The target is a Cof subfamily hydrolase from Bacillales, part of subfamily IIB of the haloacid dehalogenase (HAD) superfamily.

Target sequence: MKVRALFIDMDGTLLNPSNTISCRNKKAIYRLINQGVKVFLATGRHYEVTVPYHKEMELKTPMICLNGAAIHDAVTGKIIQKKPVQLNEDKFHQLTADDPCNVLIHTPKGLYCKKSNEEIEYWTKVGQTPPRYIGDLRHADYQDVLKYSVRTGTQSPELSAQFKKEARIVEWNDGFEIMAPNVSKWEAIKSILHPFRISPNEAVAIGDGPNDIEMLRHVGTGVAMGNASNEVKAAADFVTGHHENDGLAEFIEHYLHISYESFVI

Starting minibinder sequence: GPSPADRLIAVLAAARDEYSRKHGIMLNAQPSPGATDEDVAEAERLLARLRAGEGEPFEIMLQLMDVRRRHDQ

All structures here are predicted, and the effect of each swap is inferred from those predictions rather than measured.

The first trial makes the swaps N28Q and E56K in the binder, and predicted binding is greatly reduced. In the starting design, loop residue N28 hydrogen-bonds to the backbone of the target's K233 and A236, and its own backbone pairs with that of target D237. Binder E56 hydrogen-bonds to target H257. The variant cannot be placed reliably on the target. Glutamine's extra methylene may overshoot the backbone groups that asparagine reaches, though the charge reversal could also contribute. The starting design remains the template, the best design so far, on which the next trial is built.

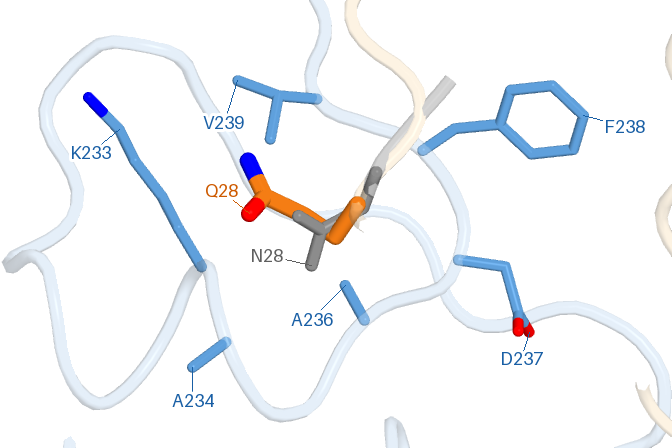
N28Q beside target K233, A234, A236 and D237, with the old side chain in gray, the new one in orange and the target's residues in blue. In every panel, a dashed line is a polar contact in that particular model; the text goes by what most predictions agree on, which may be fewer bonds.

Trial 2 makes the single swap M26A, and computed binding goes up sharply. This loop position holds the target's V239 through a backbone-to-backbone hydrogen bond, which alanine makes just as methionine does. Elsewhere, binder L62 gains contact with target Y255. Shedding a long, flexible side chain may let the binder settle more closely, but the contacts do not really explain so large a gain. A26 joins the template.

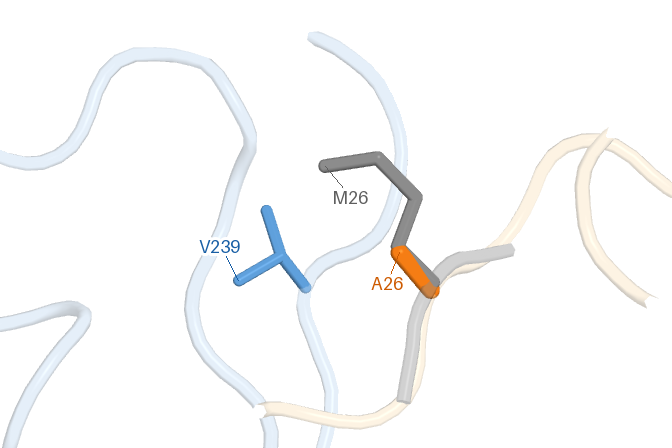
M26A next to target V239.

Trial 3 combines F58A with E59Y, and the pair is strongly disfavored by the calculation. F58, on the binder's third helix, lies in a largely aromatic patch formed by target F238, F251, H254, Y255 and I258, while its neighbor E59 touches only target I258. No dependable bound structure emerges for the variant. Removing the ring probably leaves a hole in the hydrophobic center of the interface, although the added tyrosine is not tested separately.

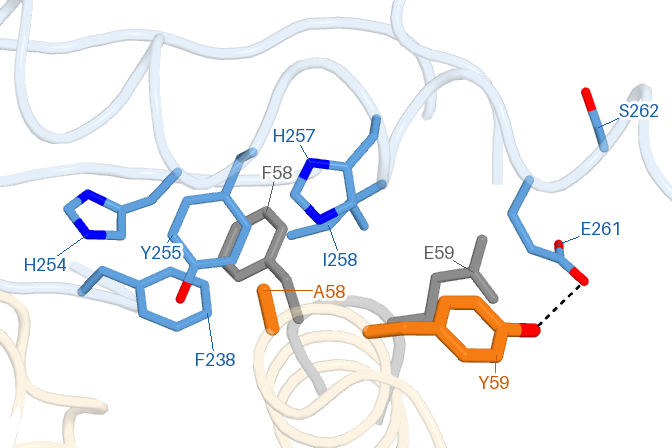
F58A and E59Y with target F238, H254, Y255, H257 and I258.

With Q30N and R69K, in trial 4, predicted binding is improved. Q30 in the template merely rests against target A234, whereas the shorter N30 hydrogen-bonds to its backbone. On helix 3, K69 keeps the salt bridge that arginine makes with target D237, and its hydrogen bonds shift from the backbone of target R217 and V219 to that of V219 and G220. An amino group suits this meeting of a carboxylate and backbone carbonyls. Either swap could be responsible, and both are carried forward.

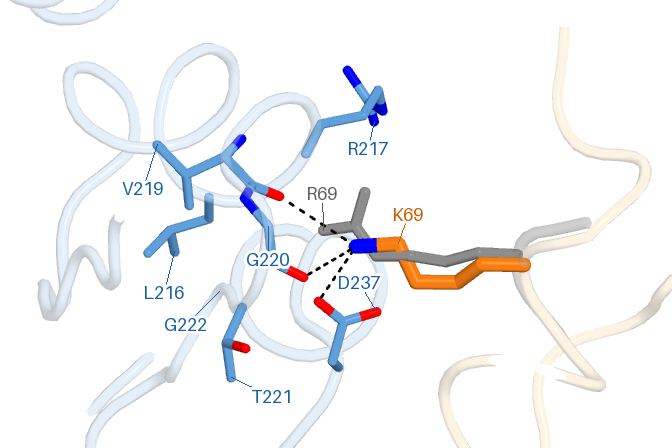
R69K among target R217, V219, G220 and D237.

Trial 5 introduces F58Y and L62V, and the design ranks far worse. Binder F58 and L62, a helical turn apart, together cover target F238 and Y255, and L62 also reaches target F263. The prediction finds no convincing way to dock the variant. Tyrosine may force a hydroxyl into a snug nonpolar site, while valine is shorter than leucine and less suited to a helix. The template is unchanged.

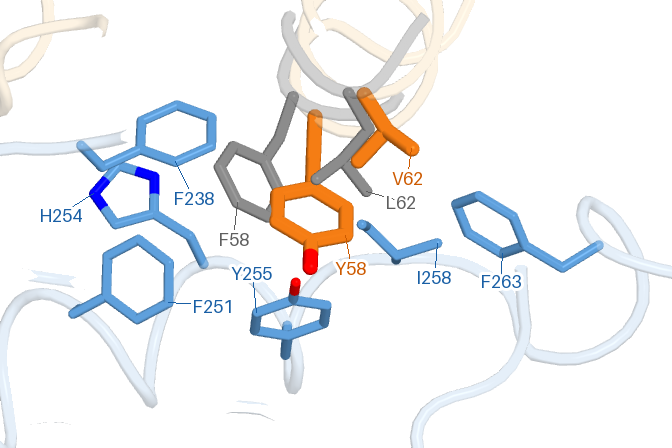
F58Y and L62V, laid onto the earlier design's pose, with target F238, F251, H254, Y255, I258 and F263.

In trial 6, I25V together with L27F is predicted to be very harmful. Both positions lie in the binder's loop, where I25 nestles against target T240, E250, F251 and H254, and L27 leans on target F238. The variant's position on the target is uncertain, so its contacts cannot be read. Both swaps preserve hydrophobic character, which suggests that shape matters too: valine may underfill its site, or phenylalanine may crowd its own.

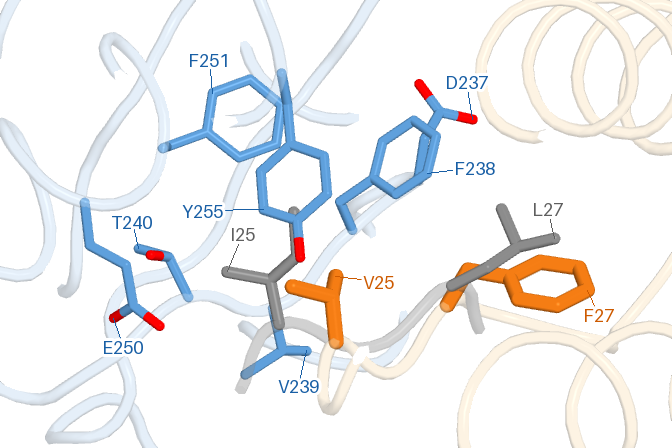
I25V and L27F facing target F238, V239, T240, E250 and F251.

Trial 7 pairs A5R with M65K, a combination favored by the calculation. Position 5, on helix 1, has no lasting contact with the target as either residue. M65, on helix 3, lies against target T221, D237 and F238. Lysine retains the contact with D237 and F238 and adds hydrogen bonds to T221 and the backbone of target G220, as suits a greasy stem with a polar tip.

Meanwhile, binder N28 trades its bond to the backbone of target K233 for one to A234, and binder N30 loses its bond there. The contacts point to K65 as the likelier source of the gain, but no variant isolates it. Both swaps enter the template.

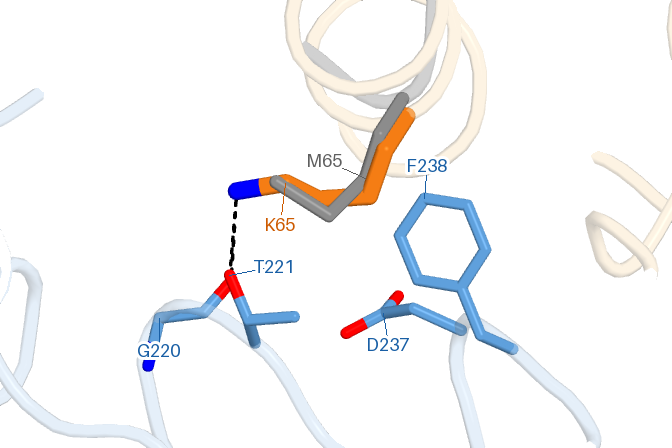
M65K with target G220, T221, D237 and F238.

Trial 8 tests I25H and K69F, and computed binding goes down steeply, with no trustworthy complex to inspect. Histidine puts a polar ring where I25 fits against target T240 and F251. Phenylalanine can supply neither K69's salt bridge to target D237 nor its hydrogen bonds to the target backbone. Either mismatch could be enough, and neither swap is kept.

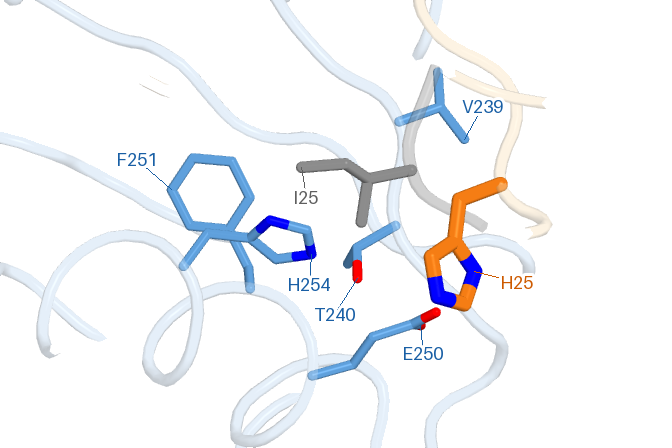
I25H, laid onto the earlier design's pose, near target T240, E250, F251 and H254.

The swaps in trial 9 are I25L and N28D, and predicted binding is much reduced. Leucine still meets target T240, F251 and H254, but exchanges contact with E250 for F238. D28 preserves the backbone pairing with target D237 yet loses the hydrogen bonds to the backbone of target A234 and A236. Asparagine can donate hydrogen bonds to carbonyls and aspartate cannot, and the new negative charge also sits beside D237. That is a plausible cause, though leucine's different branching may share the blame.

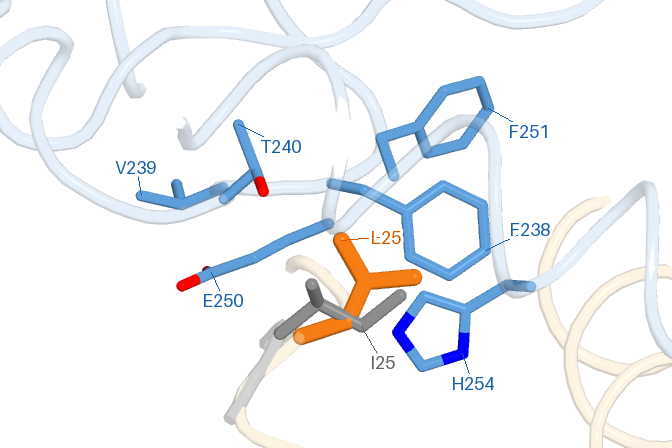
I25L against target F238, T240, E250, F251 and H254.

Trial 10 changes only Y19K, which ranks worse than the template. Y19, on helix 1, both lies against target H254 and hydrogen-bonds to it, while lysine makes no consistent contact with the target. Binder F58 also loses touch with target F238. Since the swap stands alone, the loss belongs to this position. Tyrosine's rigid ring and hydroxyl seem to suit the histidine and may help seat nearby residues, so Y19 stays.

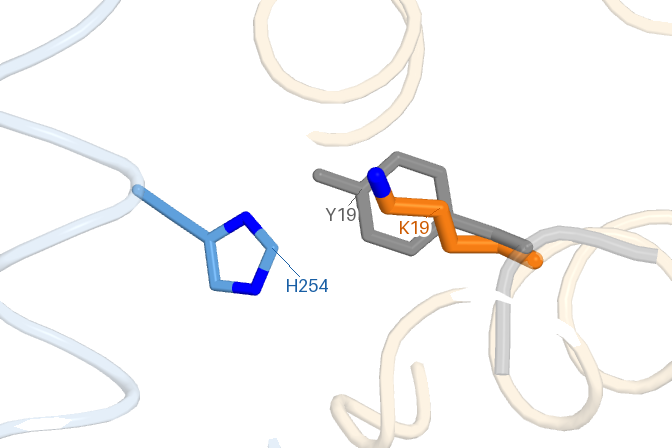
Y19K beside target H254.

N28E and K69Y, the swaps of trial 11, are predicted to be highly harmful. The variant has no well-defined binding mode, but the template shows what is at stake: binder N28 and K69 both engage target D237 and the backbone carbonyls around it. Glutamate brings negative charge toward that aspartate and has no side-chain donor, while tyrosine removes a compensating positive charge. The two changes probably weaken the same polar site.

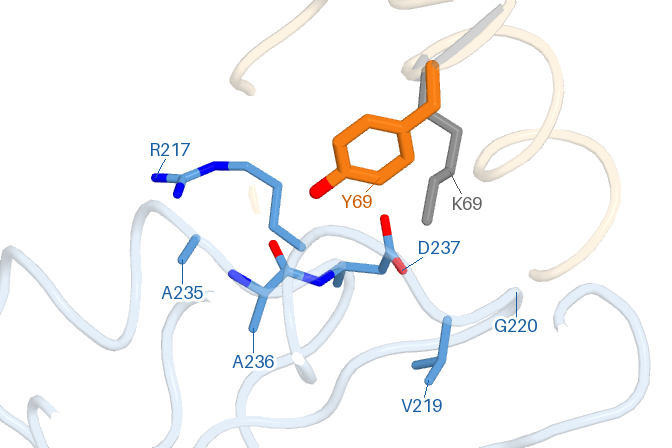
K69Y, laid onto the earlier design's pose, near target V219, G220 and D237.

Trial 12 brings in N28H and E59G, and the result ranks far below the template. H28 rests on target A234 and D237 and keeps the backbone pairing with D237, but the hydrogen bonds to the backbone of A234 and A236 disappear. Histidine can be a donor, so the difficulty here may be geometry. Binder position 59 only grazes target I258 before and after, although glycine could also loosen helix 3.

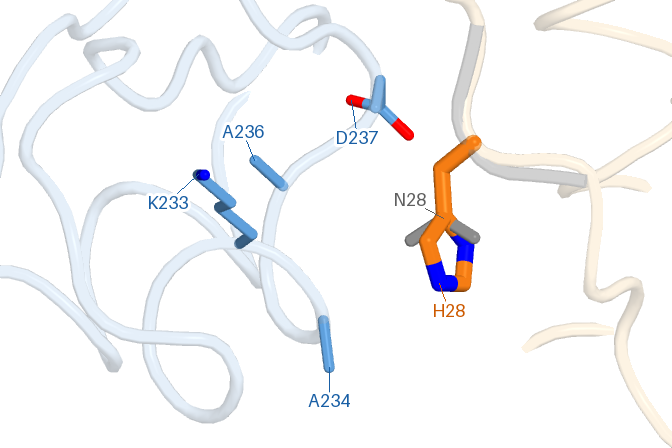
N28H with target K233, A234, A236 and D237.

For trial 13, with I25D and R68M, computed binding drops a long way. D25 still touches target F251 and forms a hydrogen bond to H254, but it gives up T240 and places a negative charge near target E250. Binder Y19 no longer lies against H254. On helix 3, M68 touches target D237 but cannot reproduce arginine's salt bridge. The new hydrogen bond apparently does not make up for poorer packing and a less favorable charge pattern.

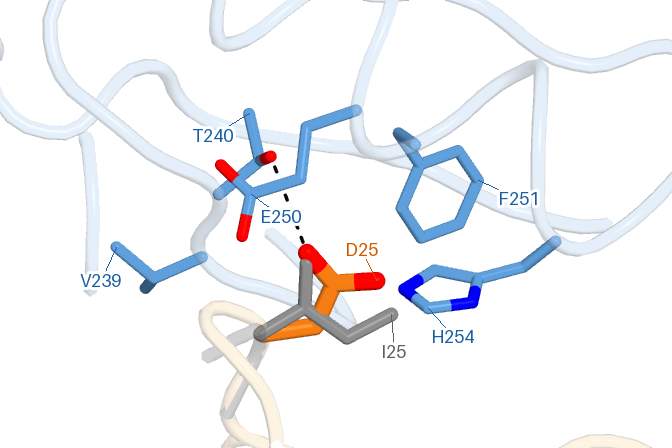
D25 replacing I25 near target T240, E250, F251 and H254.

Trial 14 makes L27I and K69E, and the calculation heavily disfavors them. I27 contacts target F238 much as leucine does. E69, by contrast, loses the hydrogen bonds to the backbone of target V219 and G220 and replaces the salt bridge to target D237 with like charges in close quarters. Binder K65 also loses its bond to target T221. The charge reversal is the more likely cause, though a cost from isoleucine cannot be excluded.

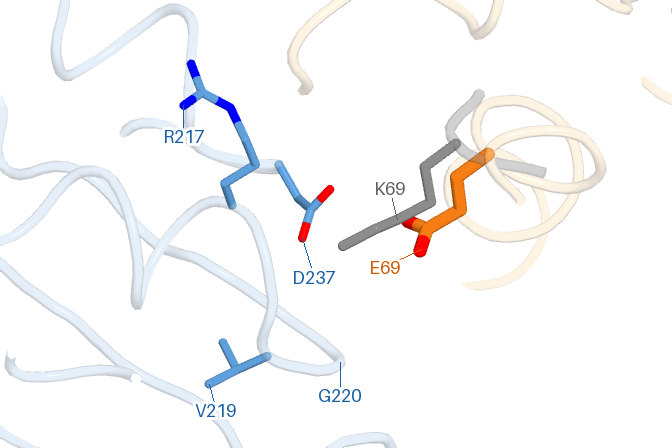
K69E with target R217, V219, G220 and D237.

In trial 15 the binder carries I25K and R68N, and predicted binding is severely reduced. The calculation cannot settle on a bound arrangement. Lysine might be expected to pair with target E250, but it also brings a charge into the space that I25 fills against target F251. Asparagine at 68 is short and neutral, unable to replace the salt bridge to target D237. Both swaps are discarded.

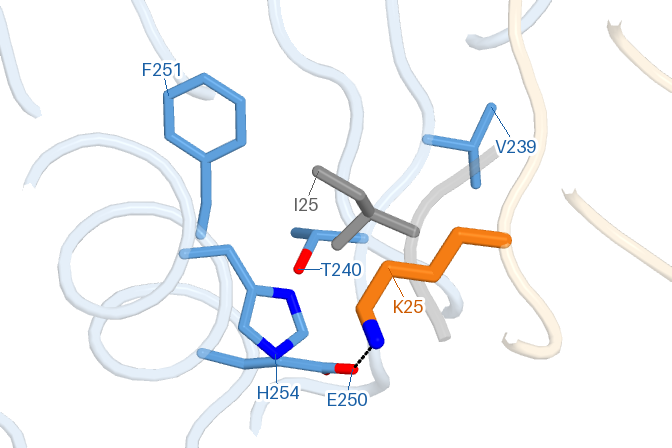
I25K near target T240, E250, F251 and H254.

Trial 16 swaps in two leucines, E56L and E59L, and predicted binding is essentially unchanged. Loop residue L56 keeps contact with target I258 and loses the hydrogen bond to target H257, but it also removes a negative charge near target E261. These effects may cancel, or each may be small. Binder position 59 still just brushes I258. With nothing gained, the template keeps both glutamates.

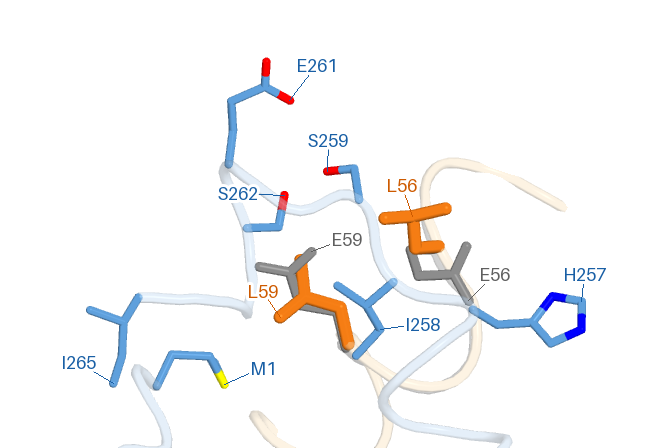
E56L and E59L alongside target H257, I258 and E261.

Trial 17 makes F58L alone, and computed binding goes down. Leucine maintains contact with target H254, Y255 and I258 but no longer reaches F238 or F251. Binder Y19 also loses both its hydrogen bond and its packing with H254. A smaller hydrophobic residue seems to fill this patch only partly, and the neighboring contacts suffer with it. F58 is retained.

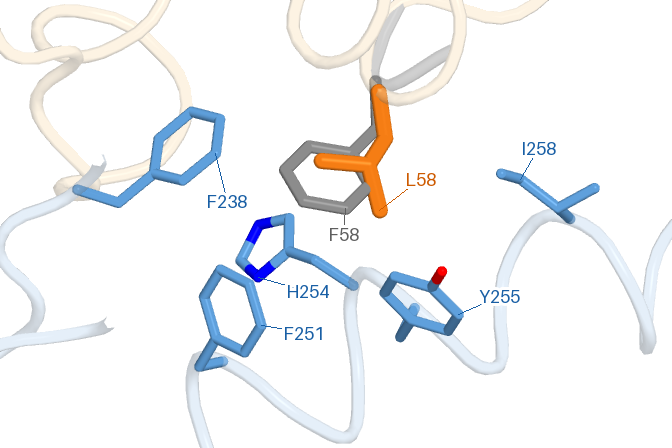
F58L with target F238, F251, H254, Y255 and I258.

The best design overall is the template from trial 7. It carries A5R, M26A, Q30N, M65K and R69K, has a confidently predicted interface, and ranks far better than the start.

Final sequence: GPSPRDRLIAVLAAARDEYSRKHGIALNANPSPGATDEDVAEAERLLARLRAGEGEPFEIMLQLKDVRKRHDQ

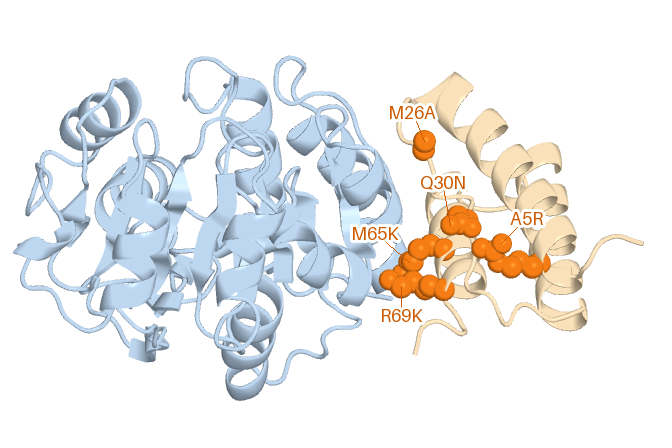
The whole final complex, with the target in pale blue, the binder in pale orange and the side chains that differ from the start as orange spheres.

The predictions favor a binder that closely fills the target's hydrophobic patch around F238, F251, H254, Y255 and I258. Phenylalanine at binder position 58 spans it, supported by I25, L27, M61 and L62, while Y19 and H23 meet target H254. Single swaps support phenylalanine over leucine at 58 and tyrosine over lysine at 19. Every replacement of I25 ranks far worse, even the similar ones, though each comes with a second swap.

In the binder's loop, the predictions favor alanine over methionine at 26, where the backbone bonds to target V239. They also favor asparagine at 28, a short, neutral donor for the carbonyls of target A234 and A236. Around target D237, G220 and V219, they favor long, positively charged side chains on helix 3: K65, R68 and K69. These preferences at 28 and on helix 3 likewise rest on paired swaps.

The changes to avoid are those that put acidic residues near target D237 or E250, remove the positive charges at binder positions 68 and 69, or alter the shape of the residues filling the hydrophobic patch. Binder positions 56 and 59, at the rim, appear more forgiving, at least toward leucine.